# Shaping a minibinder for a CMP/dCMP-type deaminase domain

The target is a CMP/dCMP-type deaminase domain-containing protein from unclassified Kyanoviridae. Its site combines a helical surface rich in aromatic side chains with loops bearing acidic ones.

Target sequence: MATKSPLKKQFLDSAIAVAMASNAPKKMGAILLRRNRIVSSAVNNYNRTHPIQYWAAQNAAMIFNEPQLEKKVYLHSEISALIKAKEDADTIIVCRVGGHGGKELRNSRPCSICSTYIRSCSDVVHVHYSTPNGFLYEYWG

Starting binder, 75 residues: VSEEPDTRRERRDRRRAMRAIFDEALRVQAAAARGDAREPLRRLLRKAAEALRRFSHPLFQQFITNMVMHVLANQ

Modelled complex:
């Protein structure tokens, strides 16, 4: 299931830096990789909607019979990074930071909206995400 | 309900098909604002039908079907 992320520290540090740049109350960031190269990065944004986020949220609401998901129309960092990507990516790193000083890791495992989108609409199979105790890795292929 | 792993090529092809379908869906929304979405809607439906025939991936099928239904309901 989930194991300690084996990614090089430089990529995990990059994901932390991306998340810290978010202006949202819950600071989230995502980085897409192809092998060992960054393809795109994005932060969450509570001031921006996107039709793809909306369609992903509607789809997840129907699949999981959770109508409250329909309201989550503001861009999540995962979907934003996937929209921006100009090439294939096999790996995503998701990070949340918070706490005093804004550098403490928080749980960022992709929610049902983003996980369904990643599995159905992307070539990503290596998923890394932050927890309070470090980064975890899951294989979704 | 994935009994066989996707190949890398299948995931890539599905992602690219999804991107093309999203582009047509965005064109439908823009054209609807101008009061005439008939041509982009025809292209969306054609691309969606092709993708649904080509890719058997259940989550992809559900997403395309649900997205098309939402776009149609807003026409």
């Amino acid at each position: 299931m989930a194991t300690k992320s084996p990614l090089k520290k430089q990529f995990l540090d990059s994901a932390i830096a991306v998340a810290m740049a978010s202006n949202a109350p819950k600071k989230m960031g995502a980085i897409l990789l192809r092998r060992n190269r960054i393809v795109s990065s994005a932060v969450n944004n509570y001031n921006r909607t996107h039709p793809i986020q909306y369609w992903a949220a509607q789809n997840a609401a129907m699949i999981f019979n959770e109508p409250q998901l329909e309201k989550k129309v503001y861009l999540h960092s995962e979907i934003s990074a996937l929209i921006k990507a100009k090439e294939d990516a096999d790996t995503i790193i998701v990070c949340r930071v918070g706490g005093h000083g804004g550098k403490e890791l928080r749980n960022s495992r992709p929610c049902s909206i983003c996980s369904t989108y990643i599995r159905s609409c992307s070539d990503v199979v290596h998923v890394h995400y932050s927890t309070p105790n470090g980064f975890l890795y899951e294989y979704w292929g | 309900v994935s009994e066989e792993p996707d190949t890398r090529r299948e995931r890539r092809d599905r992602r690219r098909a999804m991107r093309a379908i999203f582009d047509e869906a965005l064109r439908v929304q823009a054209a609807a604002a101008r009061g005439d979405a008939r041509e982009p809607l025809r292209r969306l439906l054609r691309k969606a039908a092709e993708a649904l025939r080509r890719f058997s991936h259940p989550l992809f099928q559900q997403f395309i079907t649900n997205m098309v239904m939402h776009v149609l309901a807003n026409q």

All structures and outcomes here come from computation, not experiment. Each trial makes swaps in the working design, the best binder so far. Swapped residues always belong to the binder, which meets the target through helix 1 (including positions 8 to 29) and helix 3 (including 59 to 71).

## The aromatic patch and its rim

Trial 1. Binder F22 rests against target I52, W55 and Y117, and Q62 against target I63. Does F22->A + Q62->I favour or disfavour binding?

Prediction: It strongly disfavours binding. No reliable pose emerges, but removing the ring probably leaves a hydrophobic gap. The starting design stays.

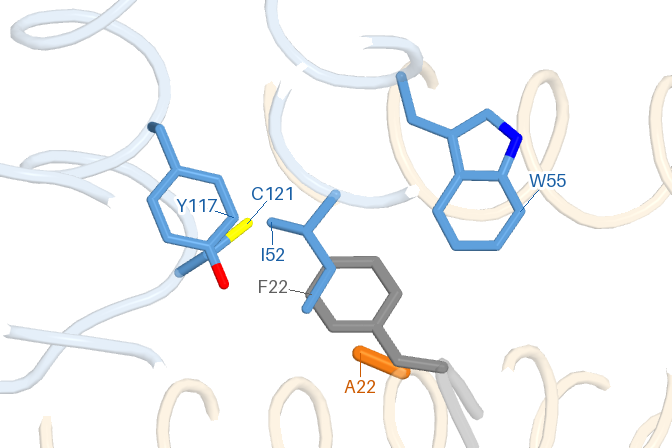
F22->A beside target I52, W55 and Y117, with the old side chain gray, the new orange and target residues blue. Here and below, any dashes link polar atoms that lie close in one sampled model; the text follows the consensus of the predictions, so the two can differ.

Trial 2. Binder R11 touches target D123 and V125, and H70 touches target Q58. Would the R11->N + H70->I variant bind more weakly than the working design, or more strongly?

Prediction: Much more weakly, most likely, with no dependable placement. Asparagine lacks arginine's reach and charge, which may matter beside an aspartate.

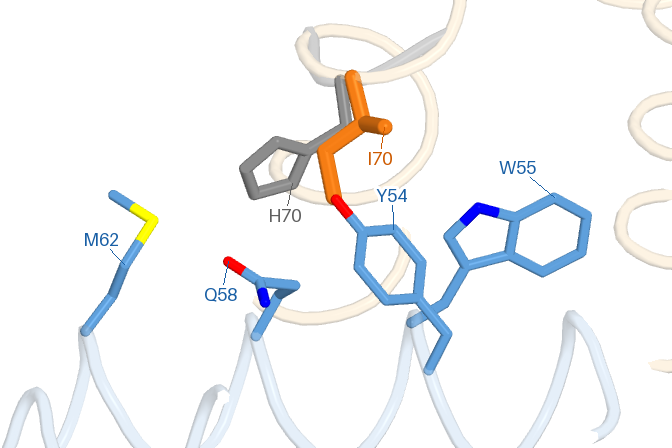
H70->I, overlaid on the earlier pose, near target Y54, W55 and Q58.

Trial 3. Binder R12 lies against target D88, and H70 against target Q58. Is the interaction likely to be reinforced by R12->K + H70->R?

Prediction: No, likely undermined. K12 forms a salt bridge with target D88 and R70 hydrogen-bonds to target Q58, but binder R16 loses its own bridge to D88. The new bonds may not repay that loss.

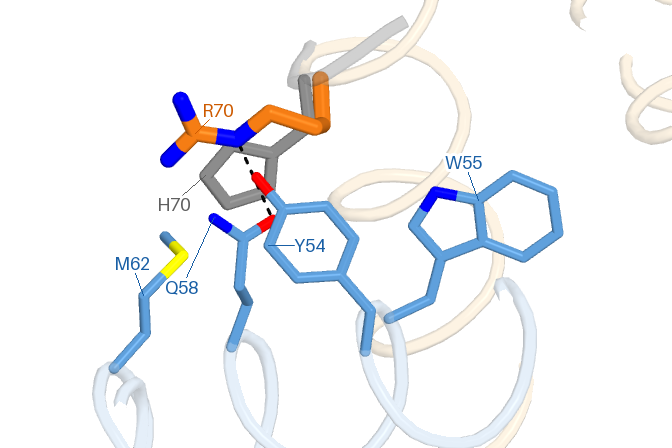
H70->R near target Y54, Q58 and M62.

Trial 4. Binder R19 hydrogen-bonds to the backbone of target L82 and A85, while Q29 grazes target P51 and W55. If we introduce R19->K + Q29->V, should we expect the binder to improve?

Prediction: Yes, improvement expected, and this becomes the working design. K19 has no lasting contact, but V29 settles against target W55 and binder H70 gains packing and a hydrogen bond with target Y54. Better coverage of these rings plausibly outweighs the lost backbone bonds.

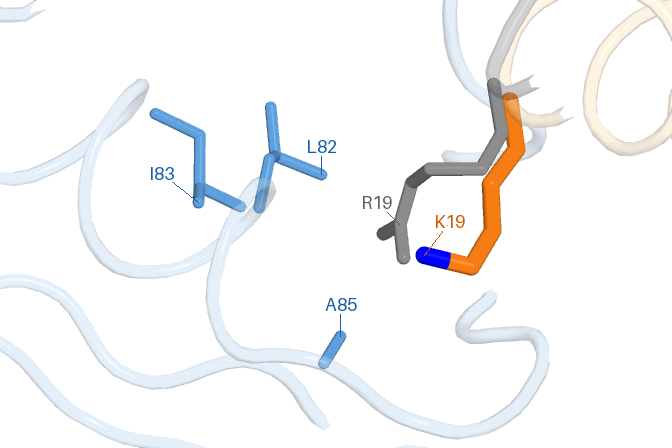
R19->K beside target L82, I83 and A85.

Trial 5. Binder R11 meets target D123 and V125, while L26 covers target H50, P51 and W55. Is the R11->Q + L26->M variant expected to keep, gain or lose binding?

Prediction: Likely to lose much of it, and its pose is uncertain. Either the missing charge or methionine's greater flexibility could be responsible.

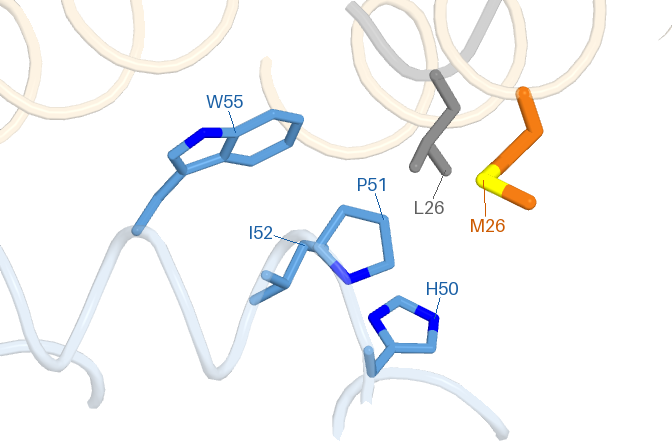
L26->M beside target H50, P51 and W55.

Trial 6. Binder R16 pairs with target D88, and F63 nestles among target W55, A56, N59, Y117 and C121. Does R16->N + F63->Y favour or disfavour binding?

Prediction: It strongly disfavours binding, leaving no trustworthy pose. Asparagine cannot keep the salt bridge, and tyrosine's hydroxyl may crowd a largely nonpolar pocket.

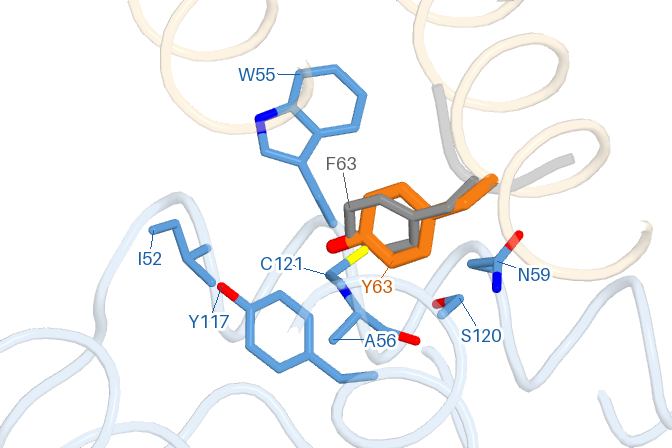
F63->Y among target W55, A56, N59, Y117 and C121.

Trial 7. Binder M18 touches target C121, F22 meets target I52, W55 and Y117, and Q62 meets target I63. Would the M18->S + F22->I + Q62->N variant bind more weakly or more strongly?

Prediction: More strongly, most likely, and all three swaps carry forward. S18 still touches target C121, I22 retains target I52 and Y117, and N62 only brushes target N59 and I63. Isoleucine apparently suffices as a hydrophobic filler, though the contacts do not explain the gain.

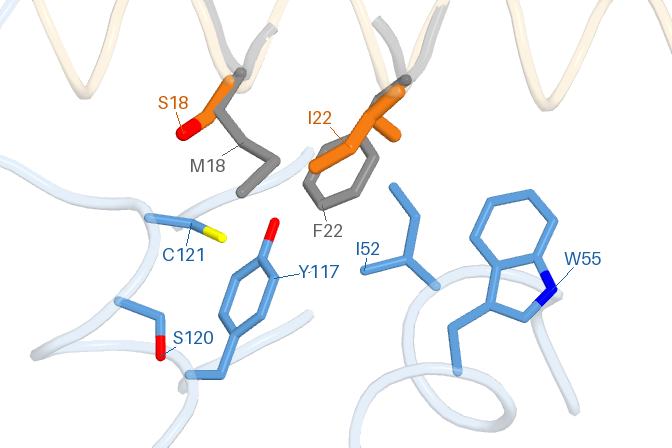
F22->I and M18->S near target I52, Y117 and C121.

## The acidic loops and neighbouring helices

Trial 8. Binder R12 touches target D88, and S18 touches target C121. L59 lies along target R119 and S120, with a backbone hydrogen bond to the latter. Is the interaction likely to be reinforced by R12->E + S18->T + L59->I?

Prediction: No, likely badly undermined. T18 keeps its partner, but I59 shifts to target I63 and E12 disengages. Binder R15 and R16 lose their bridges to target D88, suggesting that added negative charge unsettles this region.

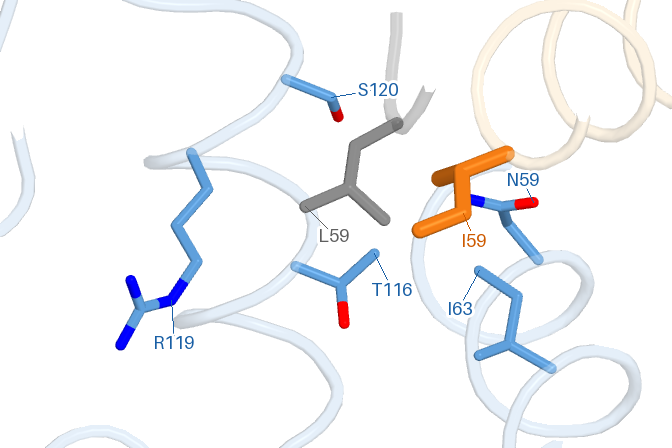
L59->I near target I63, R119 and S120.

Trial 9. Binder R8 has no stable partner, R16 pairs with target D88, and M67 leans on target W55. If we introduce R8->A + R16->I + M67->A, should we expect improvement?

Prediction: No, expect a steep decline. Neither A8 nor I16 engages the target. A67 still touches target W55, but binder V71 no longer does. The lost salt bridge and thinner packing probably outweigh a new hydrogen bond from binder S18 to target C121's backbone.

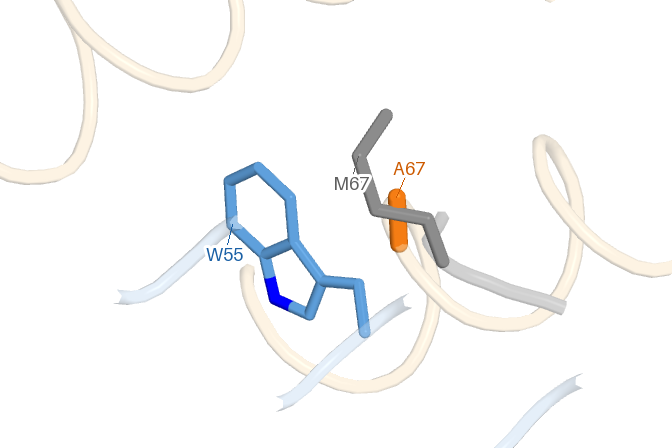
M67->A beside target W55.

Trial 10. Binder R11 meets target D123 and V125, while A25 and V71 both touch target W55. Is the R11->V + A25->L + V71->L variant expected to keep, gain or lose binding?

Prediction: Likely to lose a great deal, with no convincing pose. The leucines may overcrowd the tryptophan, or losing arginine may do the damage.

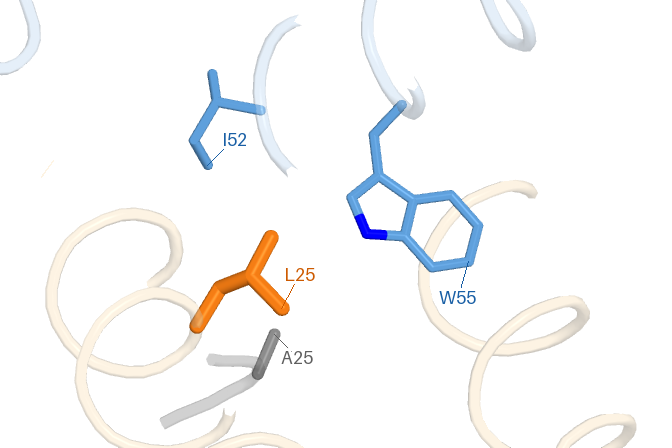
A25->L beside target I52 and W55.

Trial 11. Binder L26 covers target H50, P51 and W55, and L59 adjoins target R119 and S120. Does L26->V + L59->K favour or disfavour binding?

Prediction: It strongly disfavours binding. The placement is unresolved, but valine may fall short of its partners, and target R119 may repel lysine.

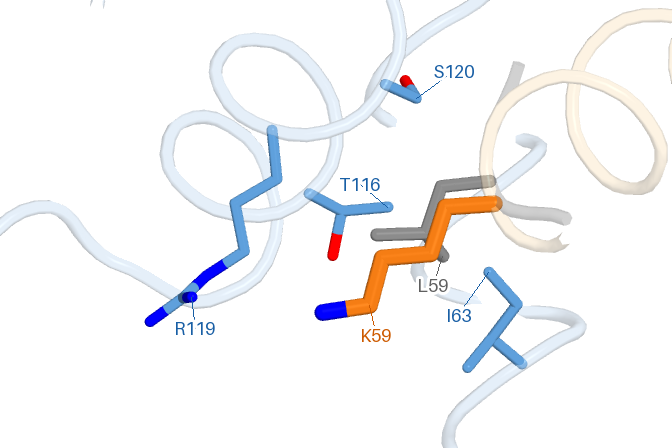
L59->K near target T116, R119 and S120.

Trial 12. Binder R15 bridges to target D88 and touches target S122 and D123; L26 covers target H50, P51 and W55. Would the R15->Q + L26->Y variant bind more weakly or more strongly?

Prediction: Much more weakly, most likely. Q15 hydrogen-bonds to target D123's backbone, and binder R11 gains a bridge to that aspartate. However, Y26 retains only target P51, while binder I22, V29 and F63 lose target Y117, W55 and A56 respectively. The bulky tyrosine plausibly disturbs the hydrophobic core.

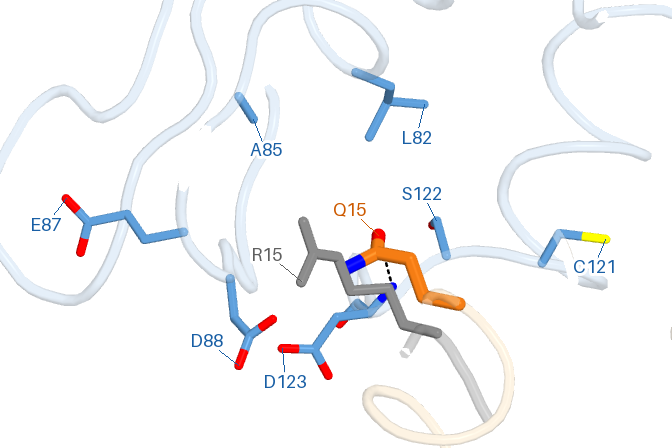
R15->Q near target D88, S122 and D123.

Trial 13. Binder R12 touches target D88, R15 bridges to it, and I22 meets target I52 and Y117. Is the interaction likely to be reinforced by R12->Q + R15->Y + I22->T?

Prediction: No, likely severely undermined. Q12 hydrogen-bonds to target D88 and Y15 lies against target D88 and S122, but T22 merely skims target W55. Small, polar threonine seems a poor replacement for isoleucine's packing.

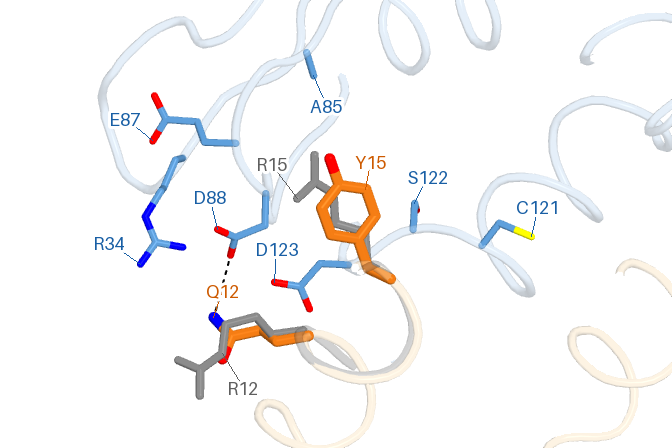
R15->Y and R12->Q near target D88, S122 and D123.

Trial 14. Binder R11 meets target D123 and V125, and M67 leans on target W55. If we introduce R11->E + M67->Q, should we expect improvement?

Prediction: No, expect a sharp decline, with no reliable pose. Glutamate may repel the aspartate, and glutamine offers the tryptophan a more polar neighbour.

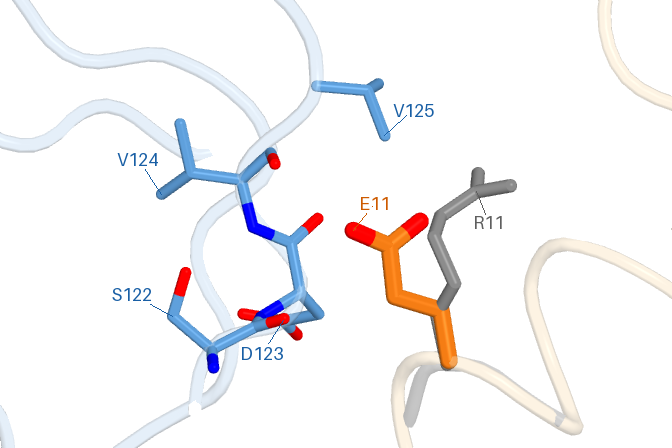
R11->E, overlaid on the earlier pose, near target D123 and V125.

Trial 15. Binder R15 bridges to target D88 and touches target S122 and D123, while M69 has no regular target partner. Is the R15->S + M69->R variant expected to keep, gain or lose binding?

Prediction: Likely to gain binding, so both swaps join the working design. S15 hydrogen-bonds to target D123's backbone, and binder R11 bridges to its side chain. Binder I22 adds target C121, and L26 adds target I52. Serine may let helix 1 seat more closely, although R69 could contribute without steady contact.

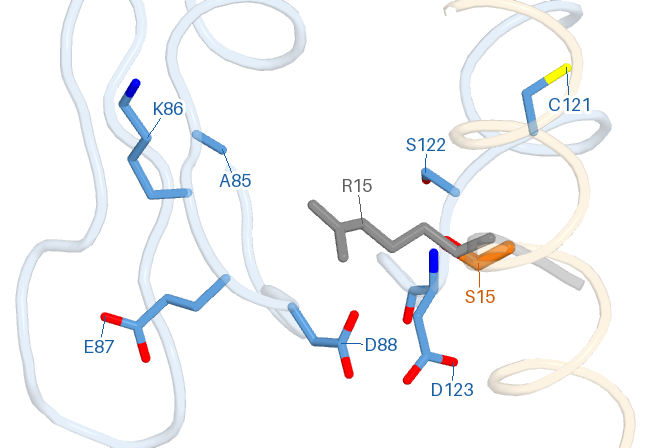
R15->S near target D88, S122 and D123.

## The central pocket and adjoining loop

Trial 16. Binder R12 grazes target D88 and D123, S15 bonds to target D123's backbone, and F63 fills the pocket lined by target W55 and Y117. Does R12->G + S15->G + F63->I favour or disfavour binding?

Prediction: It strongly disfavours binding, and no clear pose results. Glycines may loosen helix 1, while isoleucine may underfill the pocket.

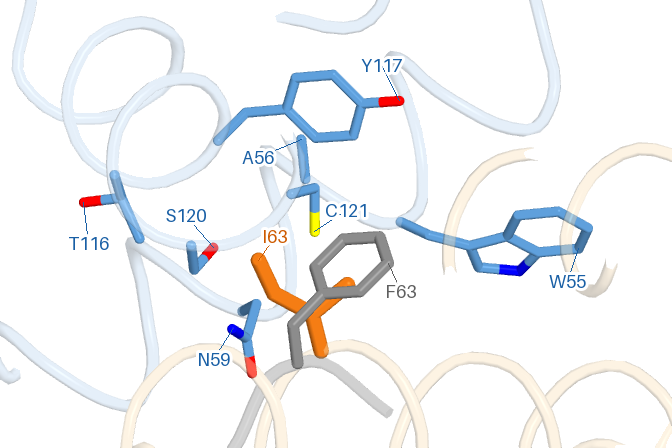
F63->I among target W55, A56, Y117 and C121.

Trial 17. Binder S15 meets target S122 and D123, K19 brushes target E87 and D88, and L59 adjoins target R119 and S120. Would the S15->K + K19->Q + L59->I variant bind more weakly or more strongly?

Prediction: Much more weakly, most likely. K15 bridges to target D88, Q19 disengages, and I59 touches target T116, R119 and S120. Binder R11 loses its bridge, I22 loses target C121, and L26 loses target H50, perhaps because the longer residue at 15 shifts helix 1.

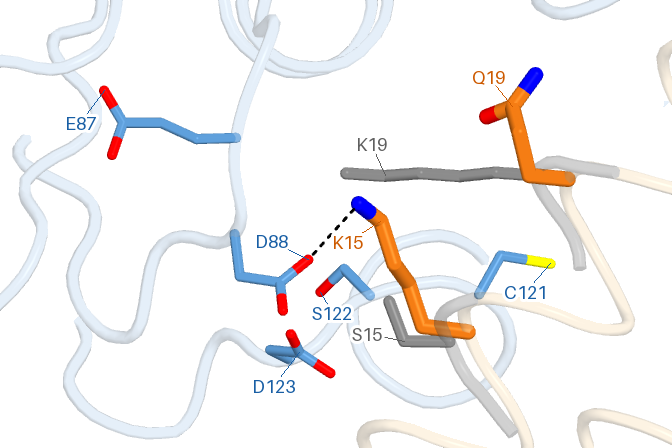
S15->K and K19->Q near target E87, D88 and D123.

Trial 18. Binder S15 meets target S122 and D123, and I22 sits against target I52, Y117 and C121. Is the interaction likely to be reinforced by S15->R + I22->A?

Prediction: No, likely greatly undermined. Binder R15 and R12 both bridge to target D88, but R11 loses its bridge and A22 retains only target I52. Extra charge pairing apparently cannot replace core packing.

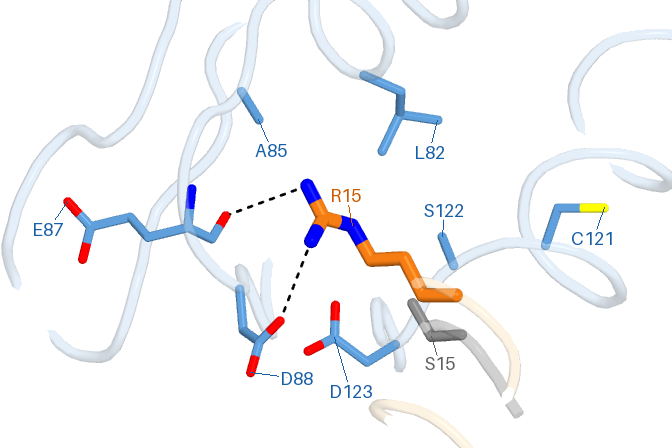
S15->R near target D88, C121 and S122.

## What the site asks of a binder

The best design comes from trial 15 and is predicted to be far better than the start. It carries R15->S + M18->S + R19->K + F22->I + Q29->V + Q62->N + M69->R.

Final sequence: VSEEPDTRRERRDRSRASKAIIDEALRVVAAAARGDAREPLRRLLRKAAEALRRFSHPLFQNFITNMVRHVLANQ

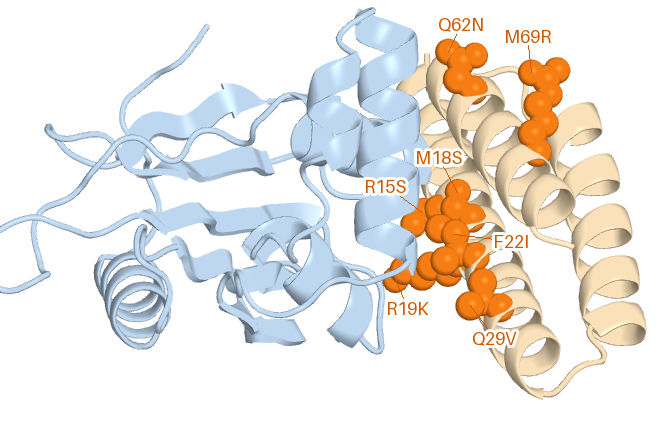
The final complex, with the target pale blue, the binder pale orange and side chains that differ from the start as orange spheres.

Because swaps always come in groups, preferences at single positions are inferences. The predictions favour a fitted hydrophobic core: binder F63 in the pocket, isoleucine at 22 against target I52 and Y117, and binder A25, L26, V29, M67 and V71 around target W55. At the rim, they support keeping binder L59 beside target S120, N66 hydrogen-bonded to target N59, and H70 against target Y54 and Q58.

Along the acidic loops, they favour arginines at binder 11 and 16 to pair with target D123 and D88, and small serines at binder 15 and 18. They argue against acids at binder 11 or 12, alanine or threonine at 22, extra bulk at 25, and the tested replacements for L26, L59 and F63. They also discourage adding a salt bridge at the expense of existing pairings or hydrophobic packing.